# Reading a nanobody interface on Ribonuclease P protein component 4, one substitution at a time

The surface covered here has two parts. One is a helix of the target carrying F17, P21, E22, D25, I26 and H29, with acidic side chains beside greasy ones. The other is a pair of neighboring loops, H53 to S56 and L78 to C80, leading into K81 on a strand. The target, Ribonuclease P protein component 4 from Euryarchaeota, belongs to the enzyme that trims precursor tRNAs.

The binder is a nanobody that reaches this surface with all three CDRs. Structures and binding outcomes alike come from computation; none has been measured at the bench. Each mutant is compared with the reference, the best design so far, and replaces it only if predicted to bind better. Residues are numbered sequentially along each chain.

Target: MAKQRIERLFELAEQEFREHPERSDIYIHLARRIGMRHNVRIPRELKRRMCRHCYSYLVPGGNARVRLRGEYVAVTCLSCKKLMRYPYGQKKAI

Starting nanobody, the first reference: QVQLQESGGGLVQAGGSLKLSCTASGLTDLIQIMGWFRQIARKKREFVASIYSFSGITNYLDSVKGRFIISRDDAKNTLYLQMNSLKPEDTAVYYCAAIRHGGAYDDPEKYDYWGQGTQVTVSS

This is the structural model for those sequences.
């Protein structure tokens, strides 16, 4: 099932990041291709673990700088320098 | 372990064009970013252009935007730099370089692999 394969690849990306971070990027690339090929969305919580601009796998304190702002989390990819903003604590009111 | 080899440098008149090539060999699957840098004698290497392996996003030095085009042929493991509307200021040794992981695209200190360089000379 494509969704299970996507989730597995994100698990592998996390496991490999410390010793083989380049493999983490490969796993993310594969997960994105599977999602596009099978028209399956990557879950939001997993999608936030990758840069939506350069597709690097992101680890806070490693290759990503995280800043808490009142209503959102600001994540900077230190490779491509792009900023991403994710609402903090937002649920369904929208 | 990646080896990079540049080619395509030479002498060209101002306003002319040149296309640089960089052939990569070895463990090229592990490359996050490839790029071009240039160096004028005794100066620091200057970022010219980069391309991300998976996203395909490109970045350029402001002074070469619109004139230079970076591209990649994955089947040949070859990086290209098409250099148009060349100026005498573009005269330099051009280096192909690659980041395995984790570096900013424009920081030469973050690049793990470097070619030996190819001379580009633009005459007025």

## Y52F and F54H

Two CDR2 substitutions come together: Y to F at position 52 and F to H at position 54. In the reference, Y52 packs against target C54 and C80 and hydrogen-bonds to S79 and to the backbone of S79 and C80. F54 lies against D25, I26 and H29. Should both changes be made, recognition of the target is predicted to deteriorate sharply. The model finds no reliable placement for the mutant. Losing the Y52 hydroxyl and swapping a greasy ring for a more polar one may both contribute.

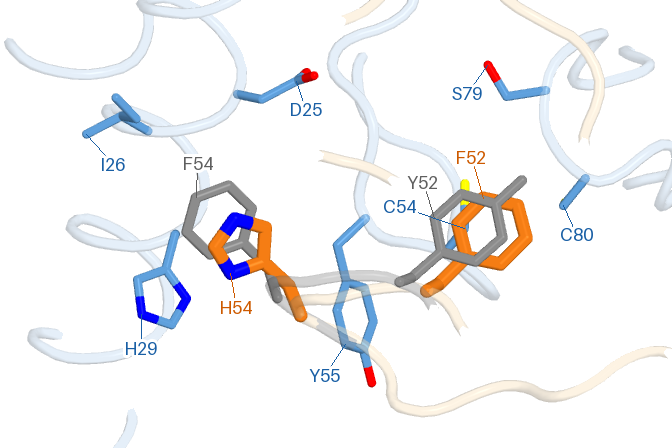
Y52F and F54H near target residues D25, I26, H29, C54, Y55, S79 and C80, with the old side chains gray, the new ones orange and the target's residues blue. The close-ups each come from a single predicted structure, whose polar contacts are dashed; the text goes by what most predictions agree on, which may be fewer bonds.

## Y52I

Here Y to I at position 52 is examined alone, with the same tyrosine contacts to C54, S79 and C80 at stake. Binding to the target is, by prediction, greatly diminished by it. No dependable pose emerges. Isoleucine is greasy but has neither ring nor hydroxyl, so it probably cannot replace tyrosine's mix of packing and hydrogen bonding.

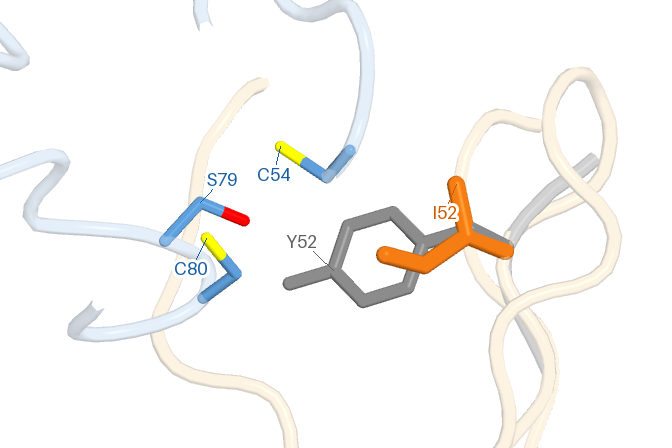
Y52I laid onto the earlier design's pose, near target residues C54, S79 and C80.

## L30S and I33W

In CDR1, L becomes S at position 30 and I becomes W at position 33. L30 packs on target E22, while I33 only grazes S79. Following this pair, the binder–target complex shows severely impaired binding in the prediction, and the interface is no longer confidently placed. Serine offers less packing surface and tryptophan adds much bulk; either could be to blame.

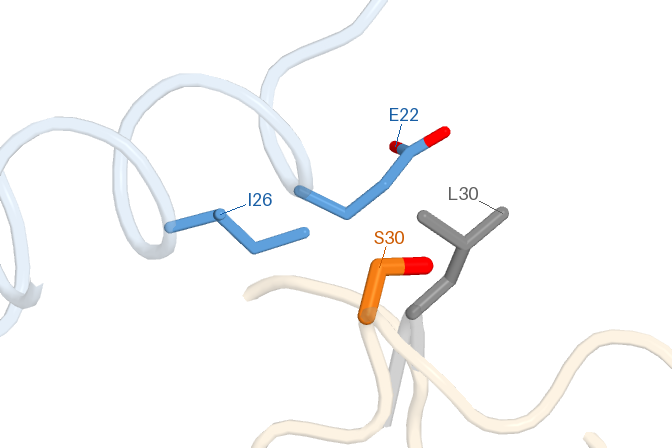
L30S laid onto the earlier design's pose, near target residues E22 and I26.

## R100Y

In CDR3, R100 forms a salt bridge with target E22, and this mutant changes R to Y at position 100. The R100Y variant binds the target about equally, probably, according to the model. The new tyrosine makes only slight contact with E22. The salt bridge therefore seems to add little to predicted binding, though the contacts do not show what makes up for its loss. The reference keeps its arginine.

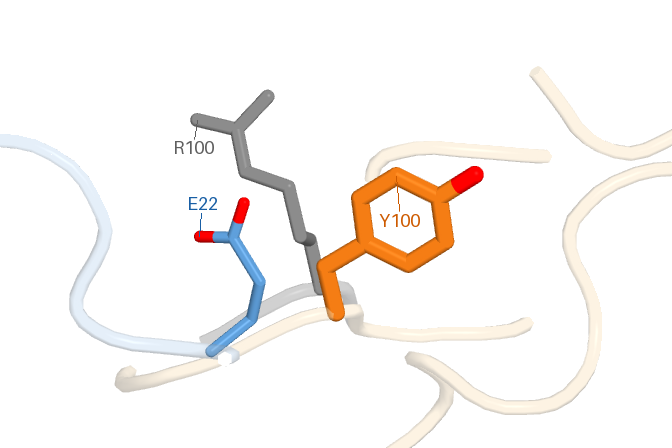
R100Y near target residue E22.

## D29V and H101N

This mutant pairs D to V at position 29 in CDR1 with H to N at position 101 in CDR3. D29 hardly meets target I26. H101 does more, packing on F17, P21 and E22 and hydrogen-bonding to D25. Predicted binding affinity following the two substitutions turns out far lower, with no trustworthy pose. Asparagine is polar but smaller than histidine and lacks its ring, so lost packing is a plausible cause, although D29V may share in it.

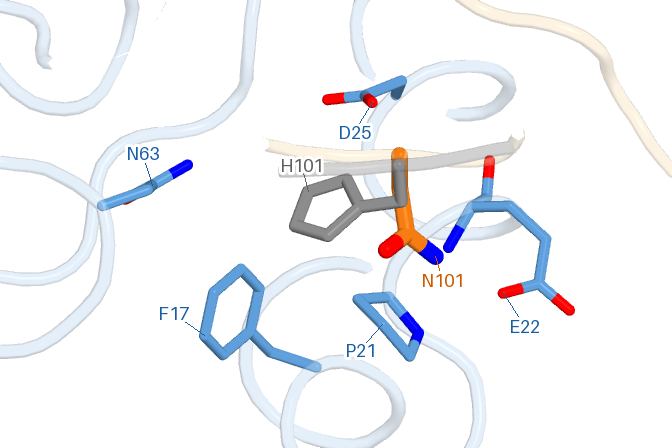
H101N laid onto the earlier design's pose, near target residues F17, P21, E22, D25 and N63.

## F54G

F54 returns, this time as F to G at position 54 with nothing else altered. The phenylalanine rests on target D25, I26 and H29. Should this substitution be made, recognition of the target is expected to deteriorate badly. The model loses its confident pose. Glycine has no side chain to pack with, which probably leaves this stretch of helix uncovered.

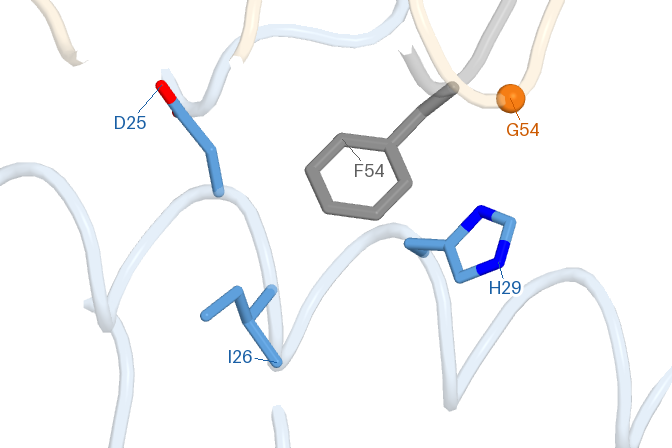
F54G near target residues D25, I26 and H29.

## L30Y and F54Y

Two tyrosines go in: L to Y at position 30 and F to Y at position 54. In the reference L30 packs on target E22, and F54 on D25, I26 and H29. Here the pair is examined together, and binding to the target is predicted to be enhanced by it. Y30 now packs on E22, D25 and I26 and hydrogen-bonds to D25, while Y54 keeps its packing on H29 alone. The wider contact at position 30 is a likely source of the gain, but the two effects are not separated. Both substitutions carry forward into the new reference.

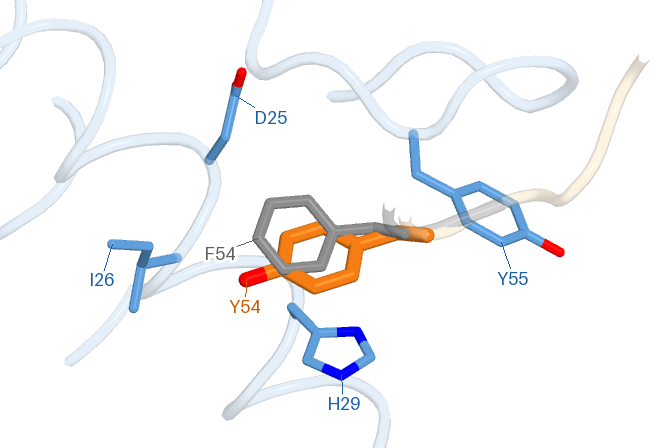
F54Y near target residues D25, I26, H29 and Y55.

## Y30L and S55P

This mutant returns position 30 from Y to L and changes S to P at position 55. Y30 packs on target E22, D25 and I26 and hydrogen-bonds to D25. S55 hydrogen-bonds to the backbone of H53 and packs on C54 and Y55. Following the double change, the modelled complex shows severely impaired binding, without a settled pose. Since leucine was tolerated here earlier, proline is the likelier culprit: it cannot make serine's side-chain hydrogen bond.

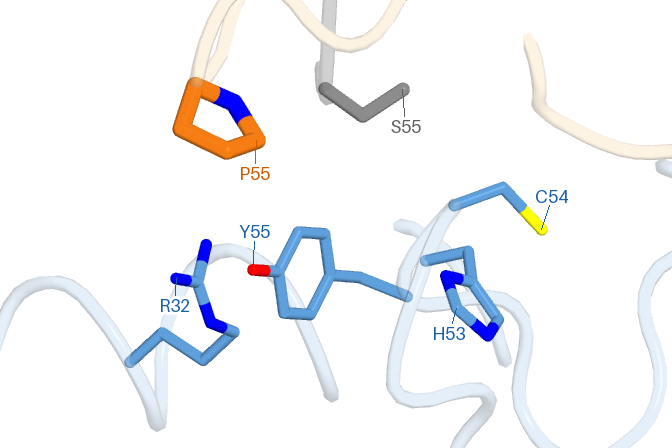
S55P near target residues R32, H53, C54 and Y55.

## I57S

I57, at the edge of CDR2, packs on target H53, and the substitution is I to S at position 57. The I57S variant binds the target better, probably, in the model's estimate. S57 hydrogen-bonds to the backbone of H53, and Y54 gains packing on I26. A small polar side chain seems to suit this spot better than a greasy one. S57 joins the reference.

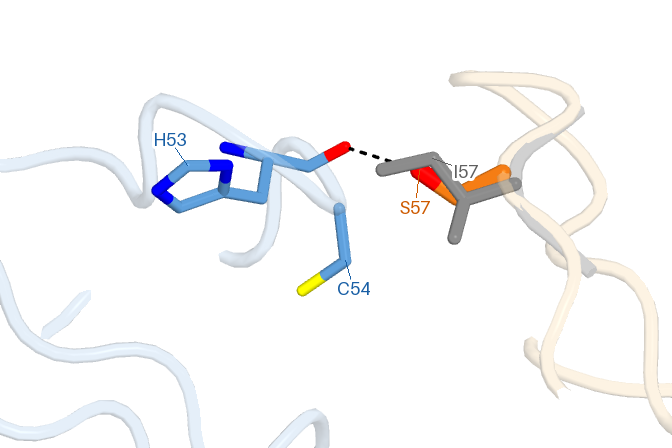
I57S near target residues H53 and C54.

## S55T and Y105F

S becomes T at position 55 and Y becomes F at position 105. S55 hydrogen-bonds to the target's H53 backbone and packs on C54 and Y55. Y105 pairs backbone to backbone with S79 and packs on C80 and K81. Predicted binding affinity following these substitutions turns out much lower, and the pose is lost. Both changes are small: an extra methyl in one, a missing hydroxyl in the other. The contacts do not reveal which matters.

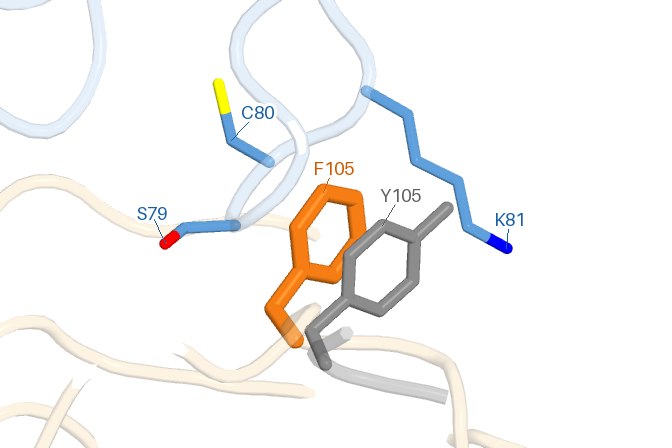
Y105F near target residues S79, C80 and K81.

## Y30F and S55R

Y to F at position 30 joins S to R at position 55. Y30 packs on target E22, D25 and I26 with a hydrogen bond to D25; S55 bonds to the H53 backbone and packs on C54 and Y55. Should both be made, recognition of the target is predicted to deteriorate greatly, with no confident complex. Arginine is far bulkier than serine, and phenylalanine cannot supply tyrosine's hydrogen bond, so either may contribute.

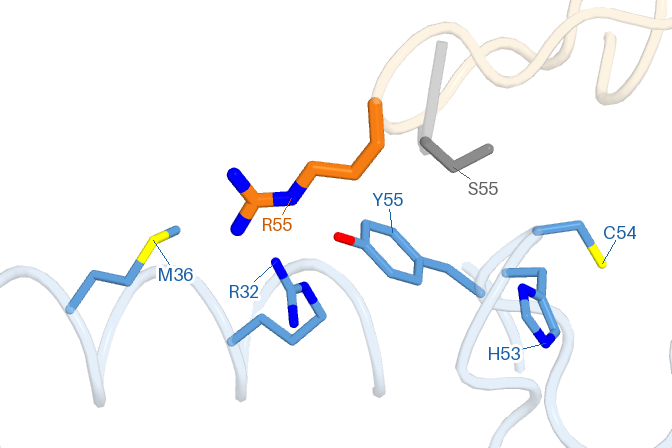
S55R laid onto the earlier design's pose, near target residues R32, M36, H53, C54 and Y55.

## Y52E and S57T

Here Y to E at position 52 is examined with S to T at position 57. Y52 packs on target C54 and C80 and hydrogen-bonds around S79 and C80, while S57 bonds to the H53 backbone. Binding to the target is strongly diminished by the pair, the model predicts, and no clear pose remains. Glutamate brings charge in place of an aromatic ring, a likely reason, though the threonine is not cleared.

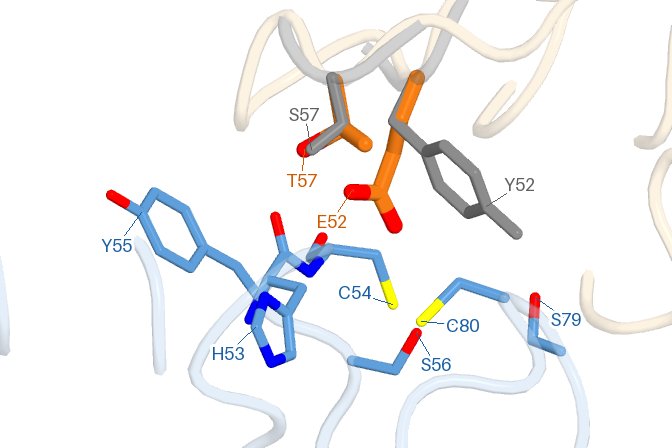
Y52E and S57T laid onto the earlier design's pose, near target residues H53, C54, Y55, S56, S79 and C80.

## Y52N and Y54A

Two CDR2 tyrosines are replaced, Y to N at position 52 and Y to A at position 54. The first holds target C54, S79 and C80; the second packs on D25, I26 and H29. Following this double substitution, the complex shows heavily impaired binding in the prediction, with its placement uncertain. Both new side chains are small and lack a ring, so lost packing is the probable reason.

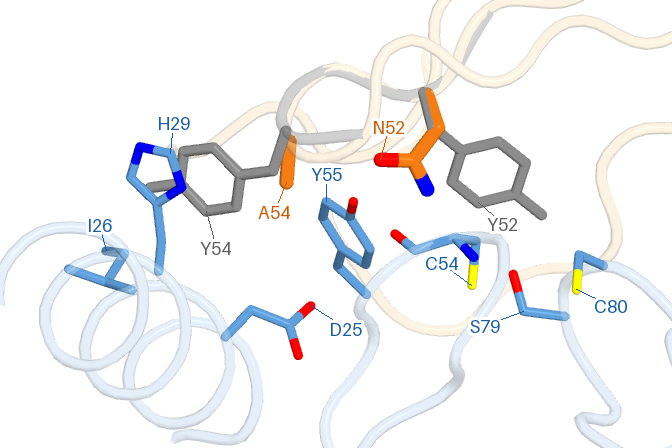
Y54A and Y52N laid onto the earlier design's pose, near target residues D25, I26, H29, C54, Y55, S79 and C80.

## H101R and A104D

In CDR3, H becomes R at position 101 and A becomes D at position 104. H101 packs on target P21 and E22 and hydrogen-bonds to D25; A104 lightly brushes L78, S79 and K81. The double mutant binds the target far worse, probably, and the model cannot place it firmly. Arginine's charge might have been expected to suit E22 and D25, yet that does not rescue the pair. The contacts do not say which change does the harm.

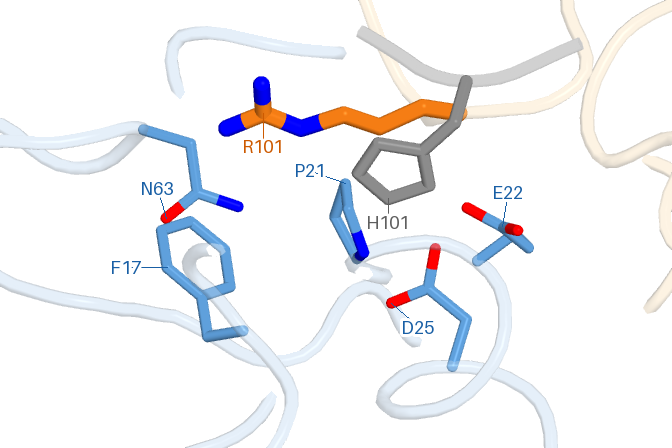
H101R near target residues F17, P21, E22, D25 and N63.

## Q32N and G103S

Q to N at position 32 accompanies G to S at position 103. Q32 hydrogen-bonds to target D25 and S56, and G103 uses its backbone to bond with S79. Predicted binding affinity following the pair turns out far lower, and no firm pose survives. Asparagine is a shorter amide that may not reach as far, while serine adds a side chain where there was none.

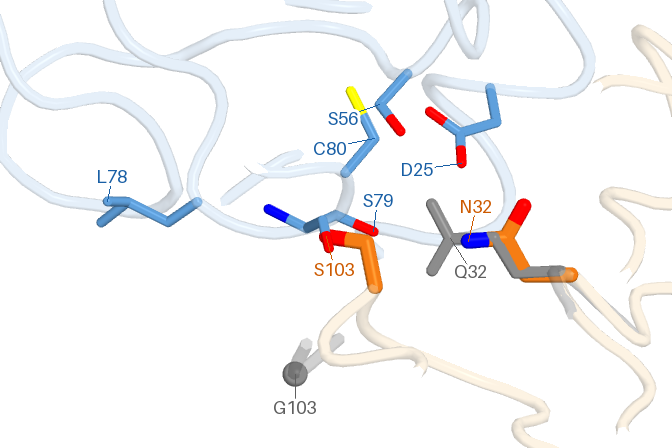
G103S and Q32N laid onto the earlier design's pose, near target residues D25, S56, L78, S79 and C80.

## Y30R

Y30 is tested alone, with Y to R at position 30. The tyrosine packs on target E22, D25 and I26 and hydrogen-bonds to D25. Should this substitution be made, recognition of the target is predicted to deteriorate plainly. R30 sits close to the target's R23, and repulsion between the two positive charges probably outweighs any attraction to the acidic residues. Elsewhere, R100 gains packing on E22, which is not enough to compensate.

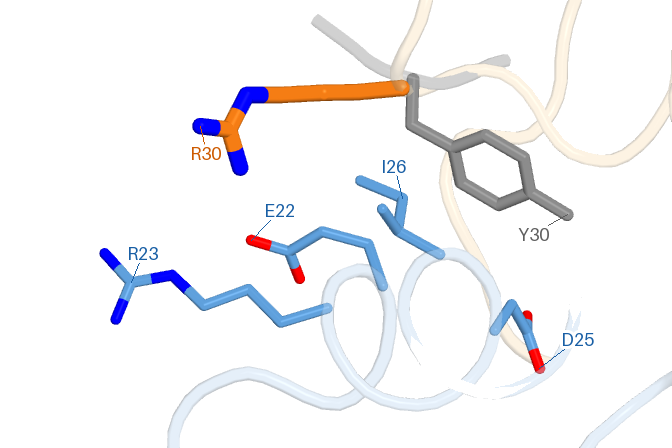
Y30R near target residues E22, R23, D25 and I26.

## A104S and D112A

Here A to S at position 104 is examined with D to A at position 112. A104 barely meets target L78, S79 and K81, and D112 has no steady contact with the target. Binding is predicted to be enhanced by the pair. S104 packs on S79 and hydrogen-bonds to its backbone, while G103 gives up its own backbone bond to S79. The new serine contact is a reasonable explanation, but D112A is not tested separately. Both substitutions enter the reference.

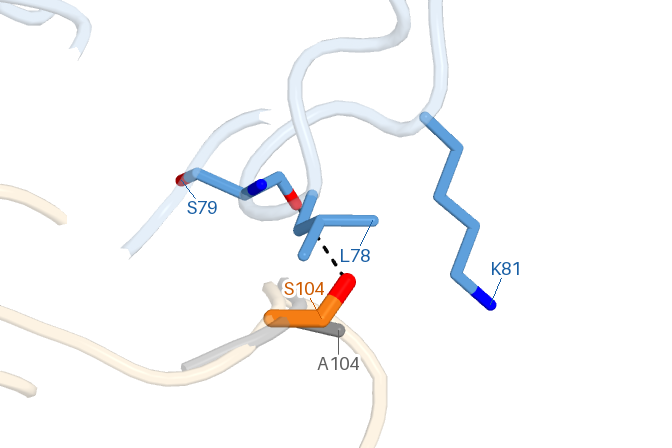
A104S near target residues L78, S79 and K81.

## Q32T and Y54F

Q becomes T at position 32 and Y becomes F at position 54. Q32 hydrogen-bonds to target S56, and Y54 packs on D25, I26, H29 and Y55. Following the two changes, the modelled complex shows severely impaired binding. T32 only skims D25, and F54 keeps H29 alone. Y30 loses its contacts with E22 and D25, while H101 gains a hydrogen bond to E22. Shorter, less polar side chains may loosen this region, though the two effects cannot be separated.

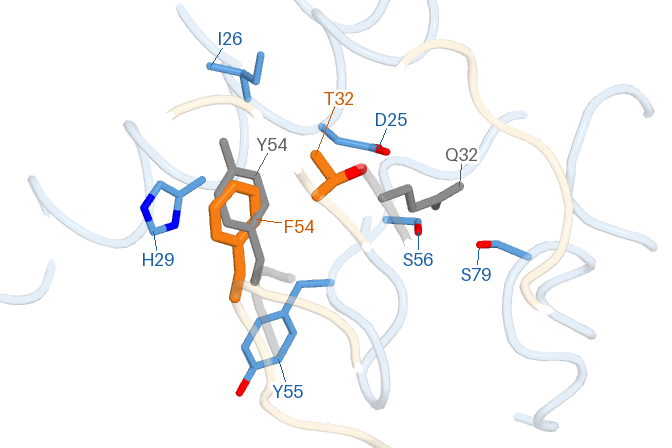
Y54F and Q32T near target residues D25, I26, H29, Y55, S56 and S79.

## Y52N and Y105G

Y to N at position 52 is combined with Y to G at position 105. Y52 packs on target C54 and C80 and hydrogen-bonds around S79 and C80; Y105 packs on C80 and K81. This double variant binds the target far worse, probably, with no pose the model trusts. Two aromatic rings vanish from the same loop, and lost packing is the likely reason.

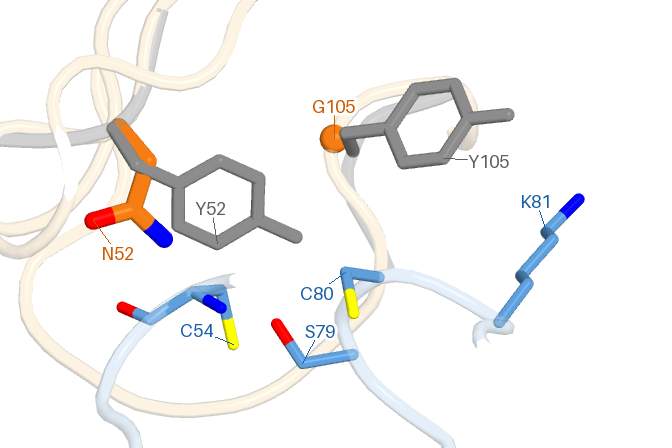
Y52N and Y105G laid onto the earlier design's pose, near target residues C54, S79, C80 and K81.

## The best design

The overall best is the reference that carries L30Y, F54Y, I57S, A104S and D112A. It is predicted to bind far better than the starting nanobody, through a confidently modelled interface.

Final nanobody: QVQLQESGGGLVQAGGSLKLSCTASGLTDYIQIMGWFRQIARKKREFVASIYSYSGSTNYLDSVKGRFIISRDDAKNTLYLQMNSLKPEDTAVYYCAAIRHGGSYDDPEKYAYWGQGTQVTVSS

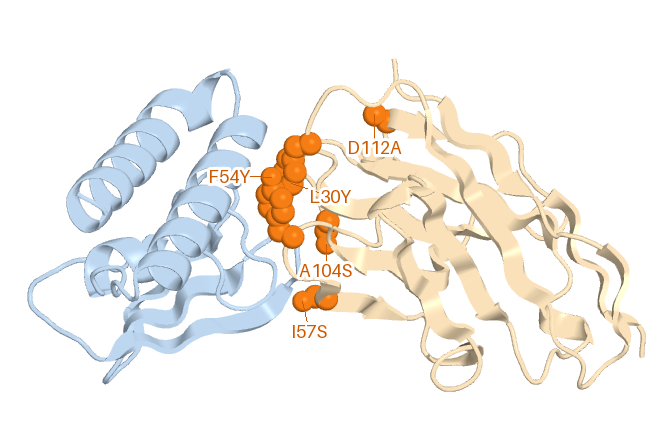
The whole final complex, with the target pale blue, the binder pale orange and the side chains that differ from the start shown as orange spheres.

## What this target wants from a binder

The predictions favor tyrosine at binder position 52, where ring and hydroxyl together serve target C54, S79 and C80. Isoleucine fails there on its own, and phenylalanine, glutamate and asparagine fail in company. Position 54 needs an aromatic side chain against the helix around H29: glycine alone is ruinous, and tyrosine is part of the best design, though its edge over phenylalanine is never isolated.

At position 30, tyrosine suits the mix of E22, D25 and I26. Arginine is best avoided so near the target's R23. Position 57 favors a small polar serine over isoleucine beside the H53 backbone. Serine at 55 also serves that backbone, and proline, threonine and arginine all appear in failed pairs.

In CDR3, the predictions favor keeping H101 against P21, E22 and D25, and Y105 against C80 and K81, though their replacements were only tried alongside other changes. The same doubt applies to Q32 and G103. Serine at 104 looks helpful beside S79, with D112A sharing any credit. D106, never varied, forms a salt bridge with K81 and is sensibly kept. Position 100 appears free to change, since losing its salt bridge to E22 costs nothing noticeable in the model.